# Substitutions in a nanobody designed against a chemoreceptor zinc-binding domain

The target was a chemoreceptor zinc-binding domain-containing protein from a Bryobacteraceae bacterium, possibly represented here by a single domain. The binding site was a mostly helical surface that also included loop residues.

Target sequence: MDAKVMAKRSELVSMVRRAISSHIRWRAYAQGLVAGVPVTEDKLPVAHTECRFGKWYFGEGMSAFGHLQIFKDIQGPHETLHAVYAQIHELVSRQRLAEAEAKLAQLTAISRTLIEQLELLEAEVGSR

Starting nanobody (VHH, 122 residues): EVQLQASGGGLVQAGGSLRLSCAASGSNIIIPDMAWYRQSPGKERELVAKSYLGRITYADSVKGRFTISNDAAKNTVDLQMNSLKPEDTAVYYCNAKPYRLVGGTLTRGDVWGQGTQVTVSS

Folding the sequences together gives this model.
Amino acid sequence: MDAKVMAKRSELVSMVRRAISSHIRWRAYAQGLVAGVPVTEDKLPVAHTECRFGKWYFGEGMSAFGHLQIFKDIQGPHETLHAVYAQIHELVSRQRLAEAEAKLAQLTAISRTLIEQLELLEAEVGSR
Amino acid sequence: EVQLQASGGGLVQAGGSLRLSCAASGSNIIIPDMAWYRQSPGKERELVAKSYLGRITYADSVKGRFTISNDAAKNTVDLQMNSLKPEDTAVYYCNAKPYRLVGGTLTRGDVWGQGTQVTVSS
């Protein structure tokens, strides 16, 4: 296996681990927001293409790994997590707290799906 | 199955206003984007307005006259159309690309409403 392939695999593993760490924390941020604890500006929603993982995923990651179905399977859960996180922020800003609280269950389910998919991707690519 | 139902079209004099409404139905759906398109006879369907996670895009021809808004809890998108011109006459279609979470699996749809006629007379 050539050095360029090994370097790309190492980068994927690093990006996946950071993505798991950062996106799992959104559960707590959203729970706090619904309970009236504001988040700092760096915890506000961004598009899924604008987070650190998203920039890599649609850039160098897609170029290197976009042919793999297990890599392509990340896109839906990742986009959806960003969508629900943004929806919770919007509902709280409009004082629709009961509806925001109802969205927390959806955020948790999508977060679990994304984390599991990222772990499968790491195991598949990292073990090779 | 996700379905879109659009309403609010009709006949209006130039300079008037109409509000279009579109609602998505279905369980366990998450819709990152909803949009309005329109099609005049003999022309291709064109984007009018799109809402993606609160980020909004308008066609140049409607900017400043039309306002899109969405309700994340109700999965609805509305289009407020002011200062209507005869050139706005078209069938208006709502579109969404929903995700459904079923048994831990996400599937992505691309769903269109049946359309609603907007006619603007001189």

Residues were numbered sequentially along each chain, not by an antibody scheme. All structures and effects on binding were computed, not measured, and reflected a prediction model's assessment of the interface.

In the starting complex, the binder's CDR1 lay against target E79, T80, V84 and Q106, and CDR2 met target H48, E79 and A83. CDR3 covered target G76, P77, E79, A109 and I110, while framework residues 71–73 reached target Q87, L91, R96 and E99. Each round edited the best design so far and was compared with it.

## Round 1: R55P/G104F

R55P/G104F was predicted to bind much more weakly than the starting design and was dropped. Binder R55 in CDR2 had only grazed target A47 and E50, as G104 in CDR3 had grazed target T113. The variant could not be placed reliably, and those faint contacts did not explain so large a loss.

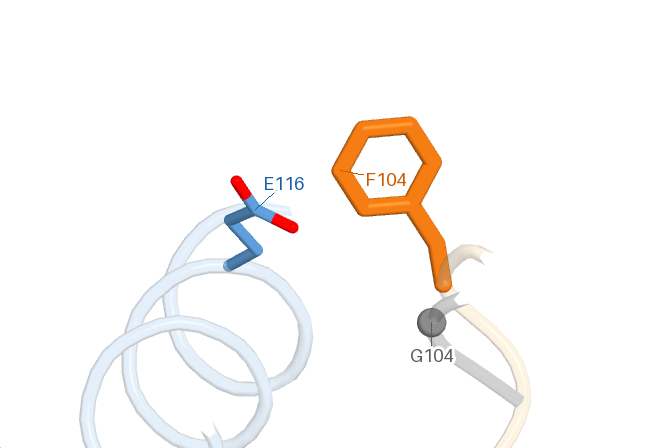
Binder edit G104F near target E116, with the old side chain in gray, the new one in orange and the target in blue. Each close-up shows one of several predicted models, with close polar atoms joined by dashes; the text follows the consensus of the predictions, so the two can differ.

## Round 2: L53I/G104N

The calculation favored L53I/G104N, and both edits were carried forward. In CDR2, I53 rested against target A83 as leucine had. In CDR3, N104 formed hydrogen bonds to target T113 and E116, and the backbone of framework A72 gained one to target K103. An amide plausibly suited the polar T113/E116 patch, although neither edit was tested alone.

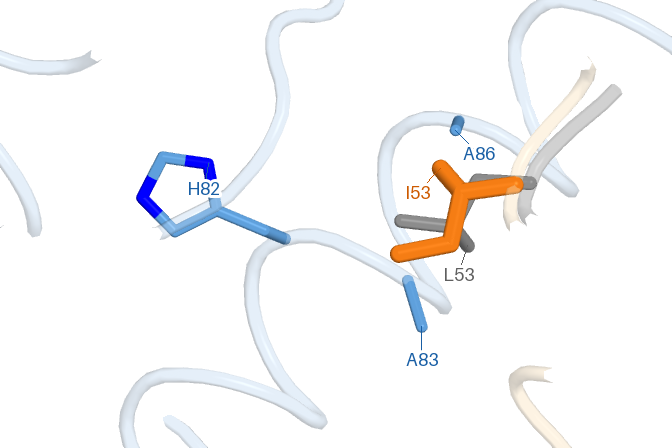
Binder edit L53I with target H82, A83 and A86.

## Round 3: I29P/L101F

I29P/L101F was strongly disfavored by the calculation and was discarded. The backbone of I29 in CDR1 had hydrogen-bonded to target Q106, and L101 in CDR3 had sat against target A109. No dependable complex emerged. Proline, which restricts the backbone and lacks an amide hydrogen, may have disturbed CDR1, or phenylalanine may have crowded the helix.

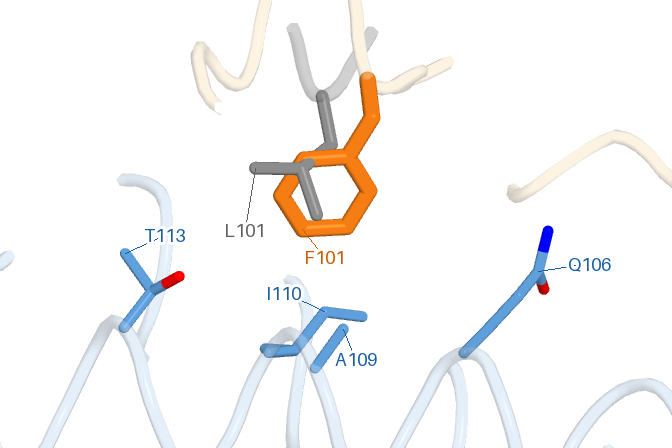
Binder edit L101F with target Q106, A109, I110 and T113.

## Round 4: L101F/N104F

With L101F/N104F, predicted binding was far weaker, and the round 2 design stood. The edits replaced the leucine against target A109 and the amide bonded to target T113 and E116, leaving the binder's position uncertain. A phenyl ring cannot make those hydrogen bonds. Phenylalanine at either position had also accompanied an earlier large loss, but never as the sole edit.

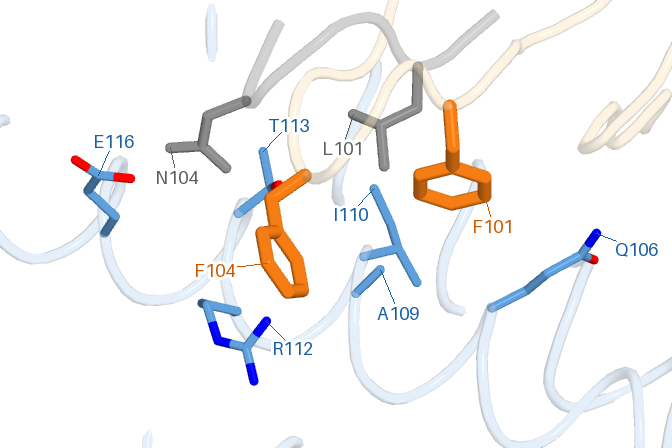
Binder edits L101F/N104F with target A109, I110, T113 and E116.

## Round 5: I29L/Y99F

The calculation heavily disfavored I29L/Y99F, which was not kept. Y99 in CDR3 had lain across target G76, E79 and T80 and hydrogen-bonded to E79, while the I29 backbone had bonded to target Q106. The variant lacked a reliable binding mode. Loss of the tyrosine hydroxyl seemed the likelier cause, since leucine retains the backbone groups of isoleucine.

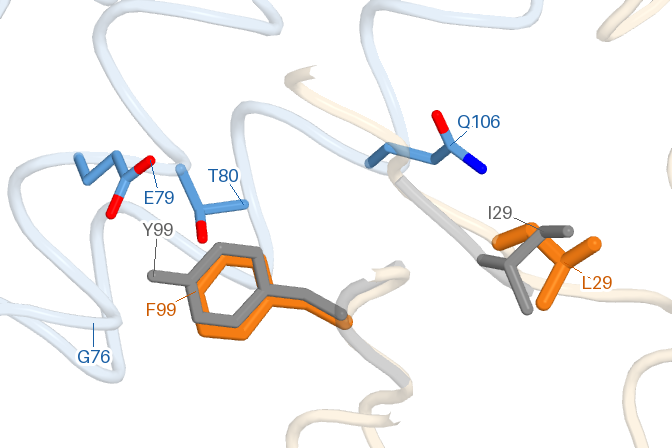
Binder edits I29L/Y99F with target G76, E79, T80 and Q106.

## Round 6: L106M

L106M was predicted to bind more tightly and became the best design so far. Leucine at this CDR3 position had covered target G76 and P77, and methionine extended that contact to T80. Binder I30 also picked up packing against target Q106. The longer, unbranched side chain probably followed the helix surface more closely.

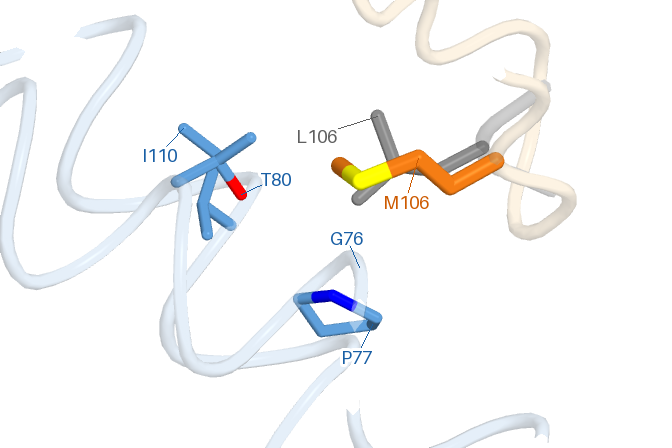
Binder edit L106M with target G76, P77, T80 and I110.

## Round 7: P32F/P98Y/N104G/M106L

Much weaker binding was predicted for P32F/P98Y/N104G/M106L, and the set was dropped. F32 in CDR1 kept proline's contact with target E79 but not A83, and CDR3 position 98 made no persistent contact before or after. G104 gave up the hydrogen bonds to target T113 and E116, L106 retained only target P77, and L101 lost its packing against target A109 and I110. A loosened CDR3 probably contributed.

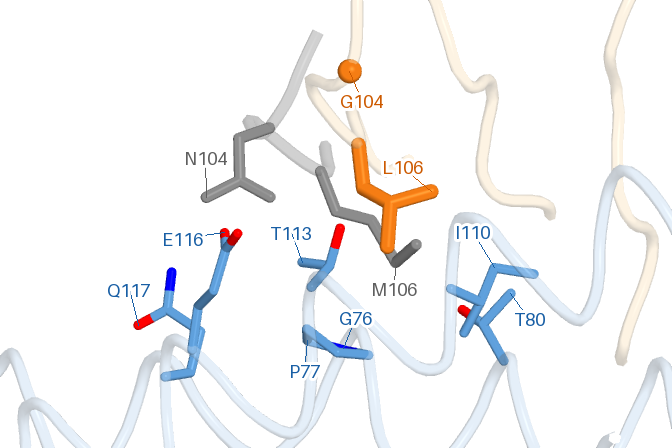
Binder edits N104G/M106L with target G76, P77, T80, T113 and E116.

## Round 8: Y52K

The single edit Y52K was sharply disfavored by the calculation, so tyrosine stayed. Y52 in CDR2 had hydrogen-bonded to target H48 and E79, whereas the lysine variant could not be positioned with confidence. Although lysine could in principle pair with E79, a flexible positive side chain apparently did not replace a hydroxyl held on a rigid ring.

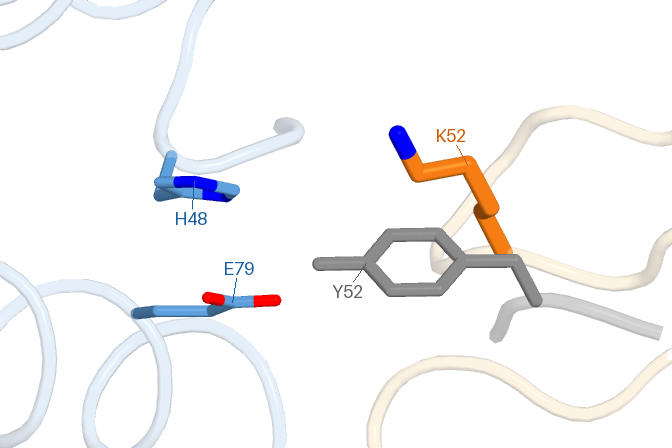
Binder edit Y52K with target H48 and E79.

## Round 9: I29L/I30M/L101K/R108Q

I29L/I30M/L101K/R108Q was predicted to bind far more weakly and was set aside. Next to the I29 backbone bond, I30 had nestled among target T80, V84, Q106 and I110. In CDR3, L101 had covered target A109 and I110, and R108 had only brushed target Q75 and E79. Placing lysine on a nonpolar patch may have been costly, but no trustworthy structure emerged and the edits were not separated.

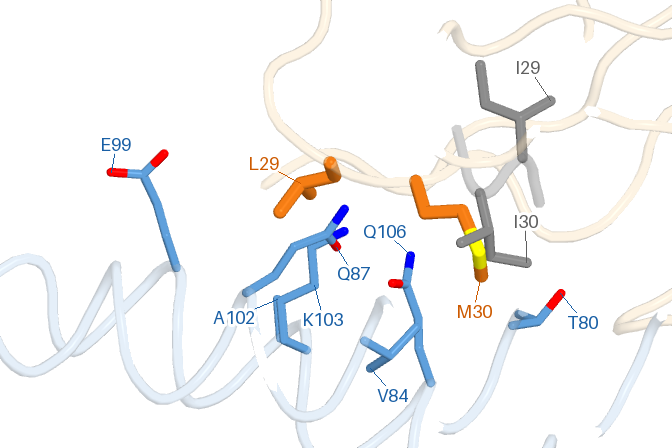
Binder edits I29L/I30M with target T80, V84, Q87 and Q106.

## Round 10: I29L/Y99R/N104G/M106S

For I29L/Y99R/N104G/M106S, predicted binding fell steeply, and no edit was retained. The set removed the tyrosine bonded to target E79, the amide bonded to target T113 and E116, and the methionine over target G76, P77 and T80. New contacts could not be assigned, but these CDR3 losses offered a likelier explanation than the conservative change at position 29.

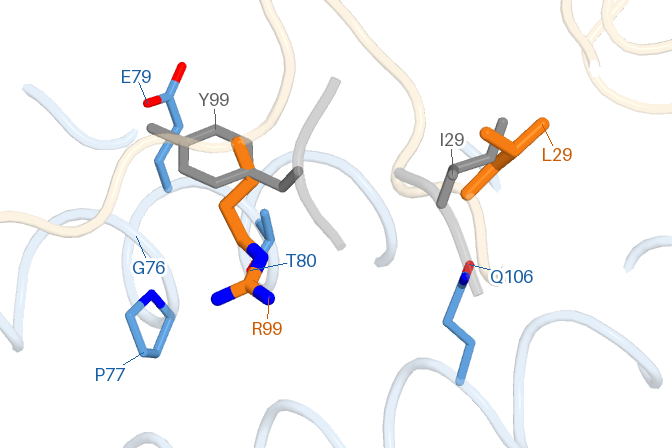
Binder edits I29L/Y99R, laid onto the earlier design's pose, with target G76, E79, T80 and Q106.

## Round 11: N104K

N104K left predicted binding essentially unchanged, and asparagine was kept. Lysine formed a salt bridge with target E116 in place of asparagine's hydrogen bonds to T113 and E116 and its packing against T113. The charge pair appeared to make up for what was lost.

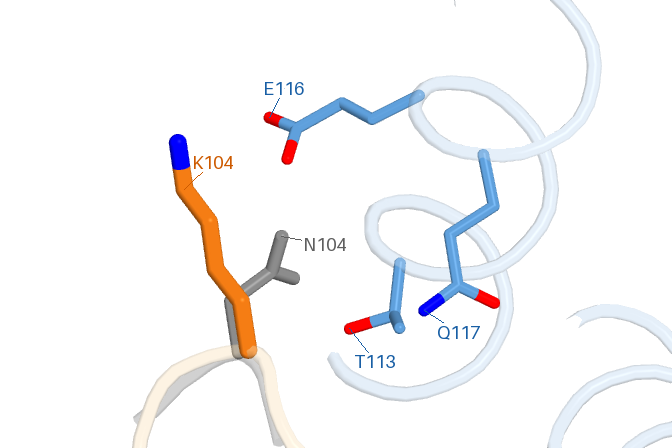
Binder edit N104K with target T113, E116 and Q117.

## Round 12: N28G/I29V/Y52W/N104R

The calculation disfavored N28G/I29V/Y52W/N104R, and the round 6 design remained in place. Binder position 28 stayed marginal to target Q106, and V29 lost the backbone bond to it. W52 held no lasting contact where tyrosine had bonded to target H48 and E79. Unlike lysine, R104 only skimmed target T113, E116 and Q117. These lost hydrogen bonds probably outweighed new packing between binder I53 and target A86.

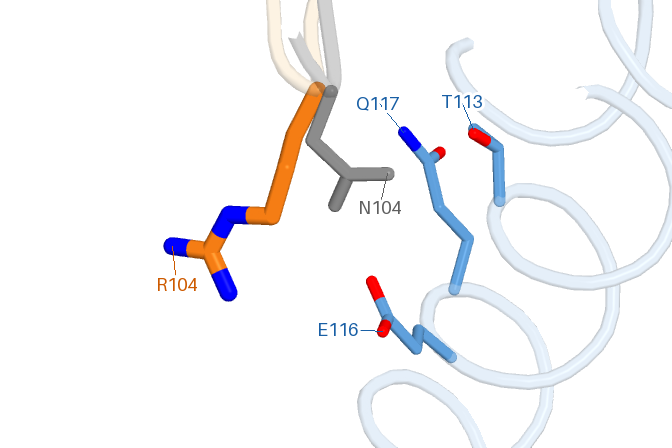
Binder edit N104R with target T113, E116 and Q117.

## Round 13: I30F/P32W

I30F/P32W was expected from the calculation to bind much more weakly and was discarded. I30 had fitted against target T80, V84, Q106 and I110, and P32 against target E79 and A83. The variant's placement was unreliable, perhaps because the large rings did not fit where CDR1 lay close to the helices.

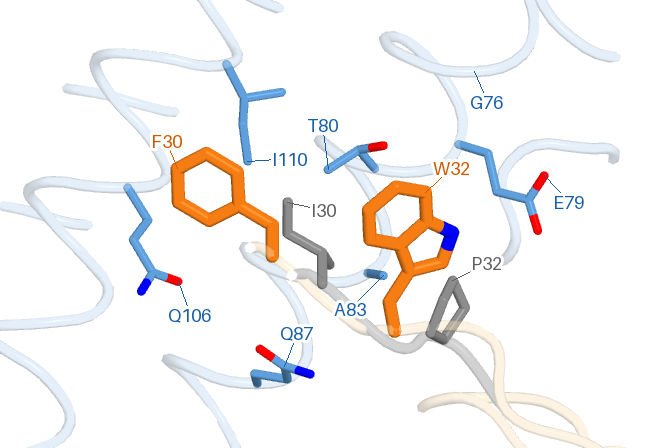
Binder edits I30F/P32W with target E79, T80, A83, Q106 and I110.

## Round 14: I29L/I31V/P32V/G54L

Tighter binding was predicted for I29L/I31V/P32V/G54L, which became the best design so far. In CDR1, L29 preserved the backbone bond to target Q106, V31 turned a glancing contact with target Q87 into a backbone hydrogen bond, and V32 kept target A83 but left E79. In CDR2, L54 settled against target loop residues P45, V46 and A47, where glycine had made no stable contact.

Elsewhere, binder I53 gained packing against target Q87 and R108 formed a salt bridge with target E79, while I30 lost target V84. The added nonpolar contact at position 54 was a plausible contributor, but no edit was isolated. I29L, present in earlier disfavored sets, was evidently tolerated here.

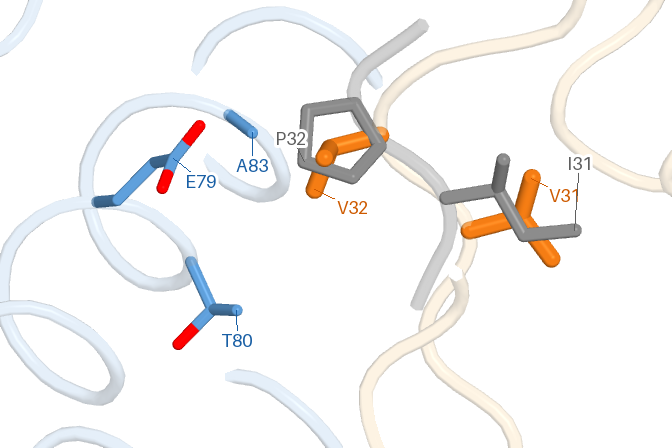
Binder edits I31V/P32V with target E79, T80 and A83.

## Round 15: V31Q/Y99H

V31Q/Y99H was strongly disfavored by the calculation and was not adopted. The V31 backbone had bonded to target Q87, and Y99 had spanned target G76, E79 and T80. No credible complex was obtained. The shorter histidine may have failed to reproduce tyrosine's hydrogen bond to E79, although Q31 could also have contributed.

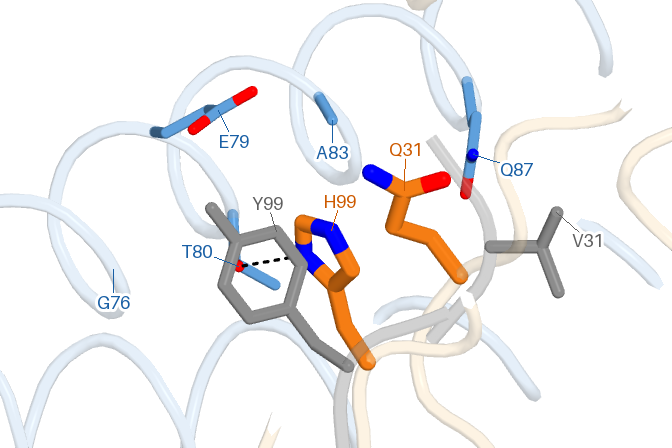
Binder edits V31Q/Y99H with target G76, E79, T80 and Q87.

## Final design and the target's preferences

The best design overall came from round 14. It carried I29L/I31V/P32V/L53I/G54L/G104N/L106M, had a confidently modelled interface and was predicted to bind far more tightly than the start.

Final sequence: EVQLQASGGGLVQAGGSLRLSCAASGSNLIVVDMAWYRQSPGKERELVAKSYILRITYADSVKGRFTISNDAAKNTVDLQMNSLKPEDTAVYYCNAKPYRLVGNTMTRGDVWGQGTQVTVSS

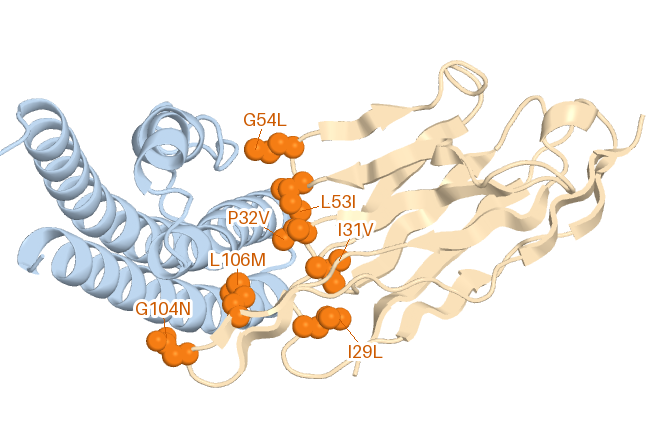
The final complex, with the target in pale blue, the binder in pale orange and side chains that differ from the start as orange spheres.

The predictions favored polar partners around target E79: hydrogen bonds from binder Y52 and Y99 and a salt bridge from R108. At binder position 104, asparagine and lysine served about equally well beside target E116. The backbones of binder L29, V31 and A72 bonded to target Q106, Q87 and K103, respectively. Framework D71 paired with target R96, although binder K74 left a like charge nearby.

For packing, the favored designs used aliphatic side chains and methionine. Binder I30 and L101 lay around target I110, V32 and I53 against target A83, L54 on the target's P45–A47 loop, and M106 across target G76, P77 and T80.

The predictions argued against replacing either tyrosine, placing aromatic rings at binder positions 30, 32, 101 or 104, and introducing proline at 29 or 55 or lysine at 101. Of these, only Y52K was tested alone, so the other cautions rested on combined edits.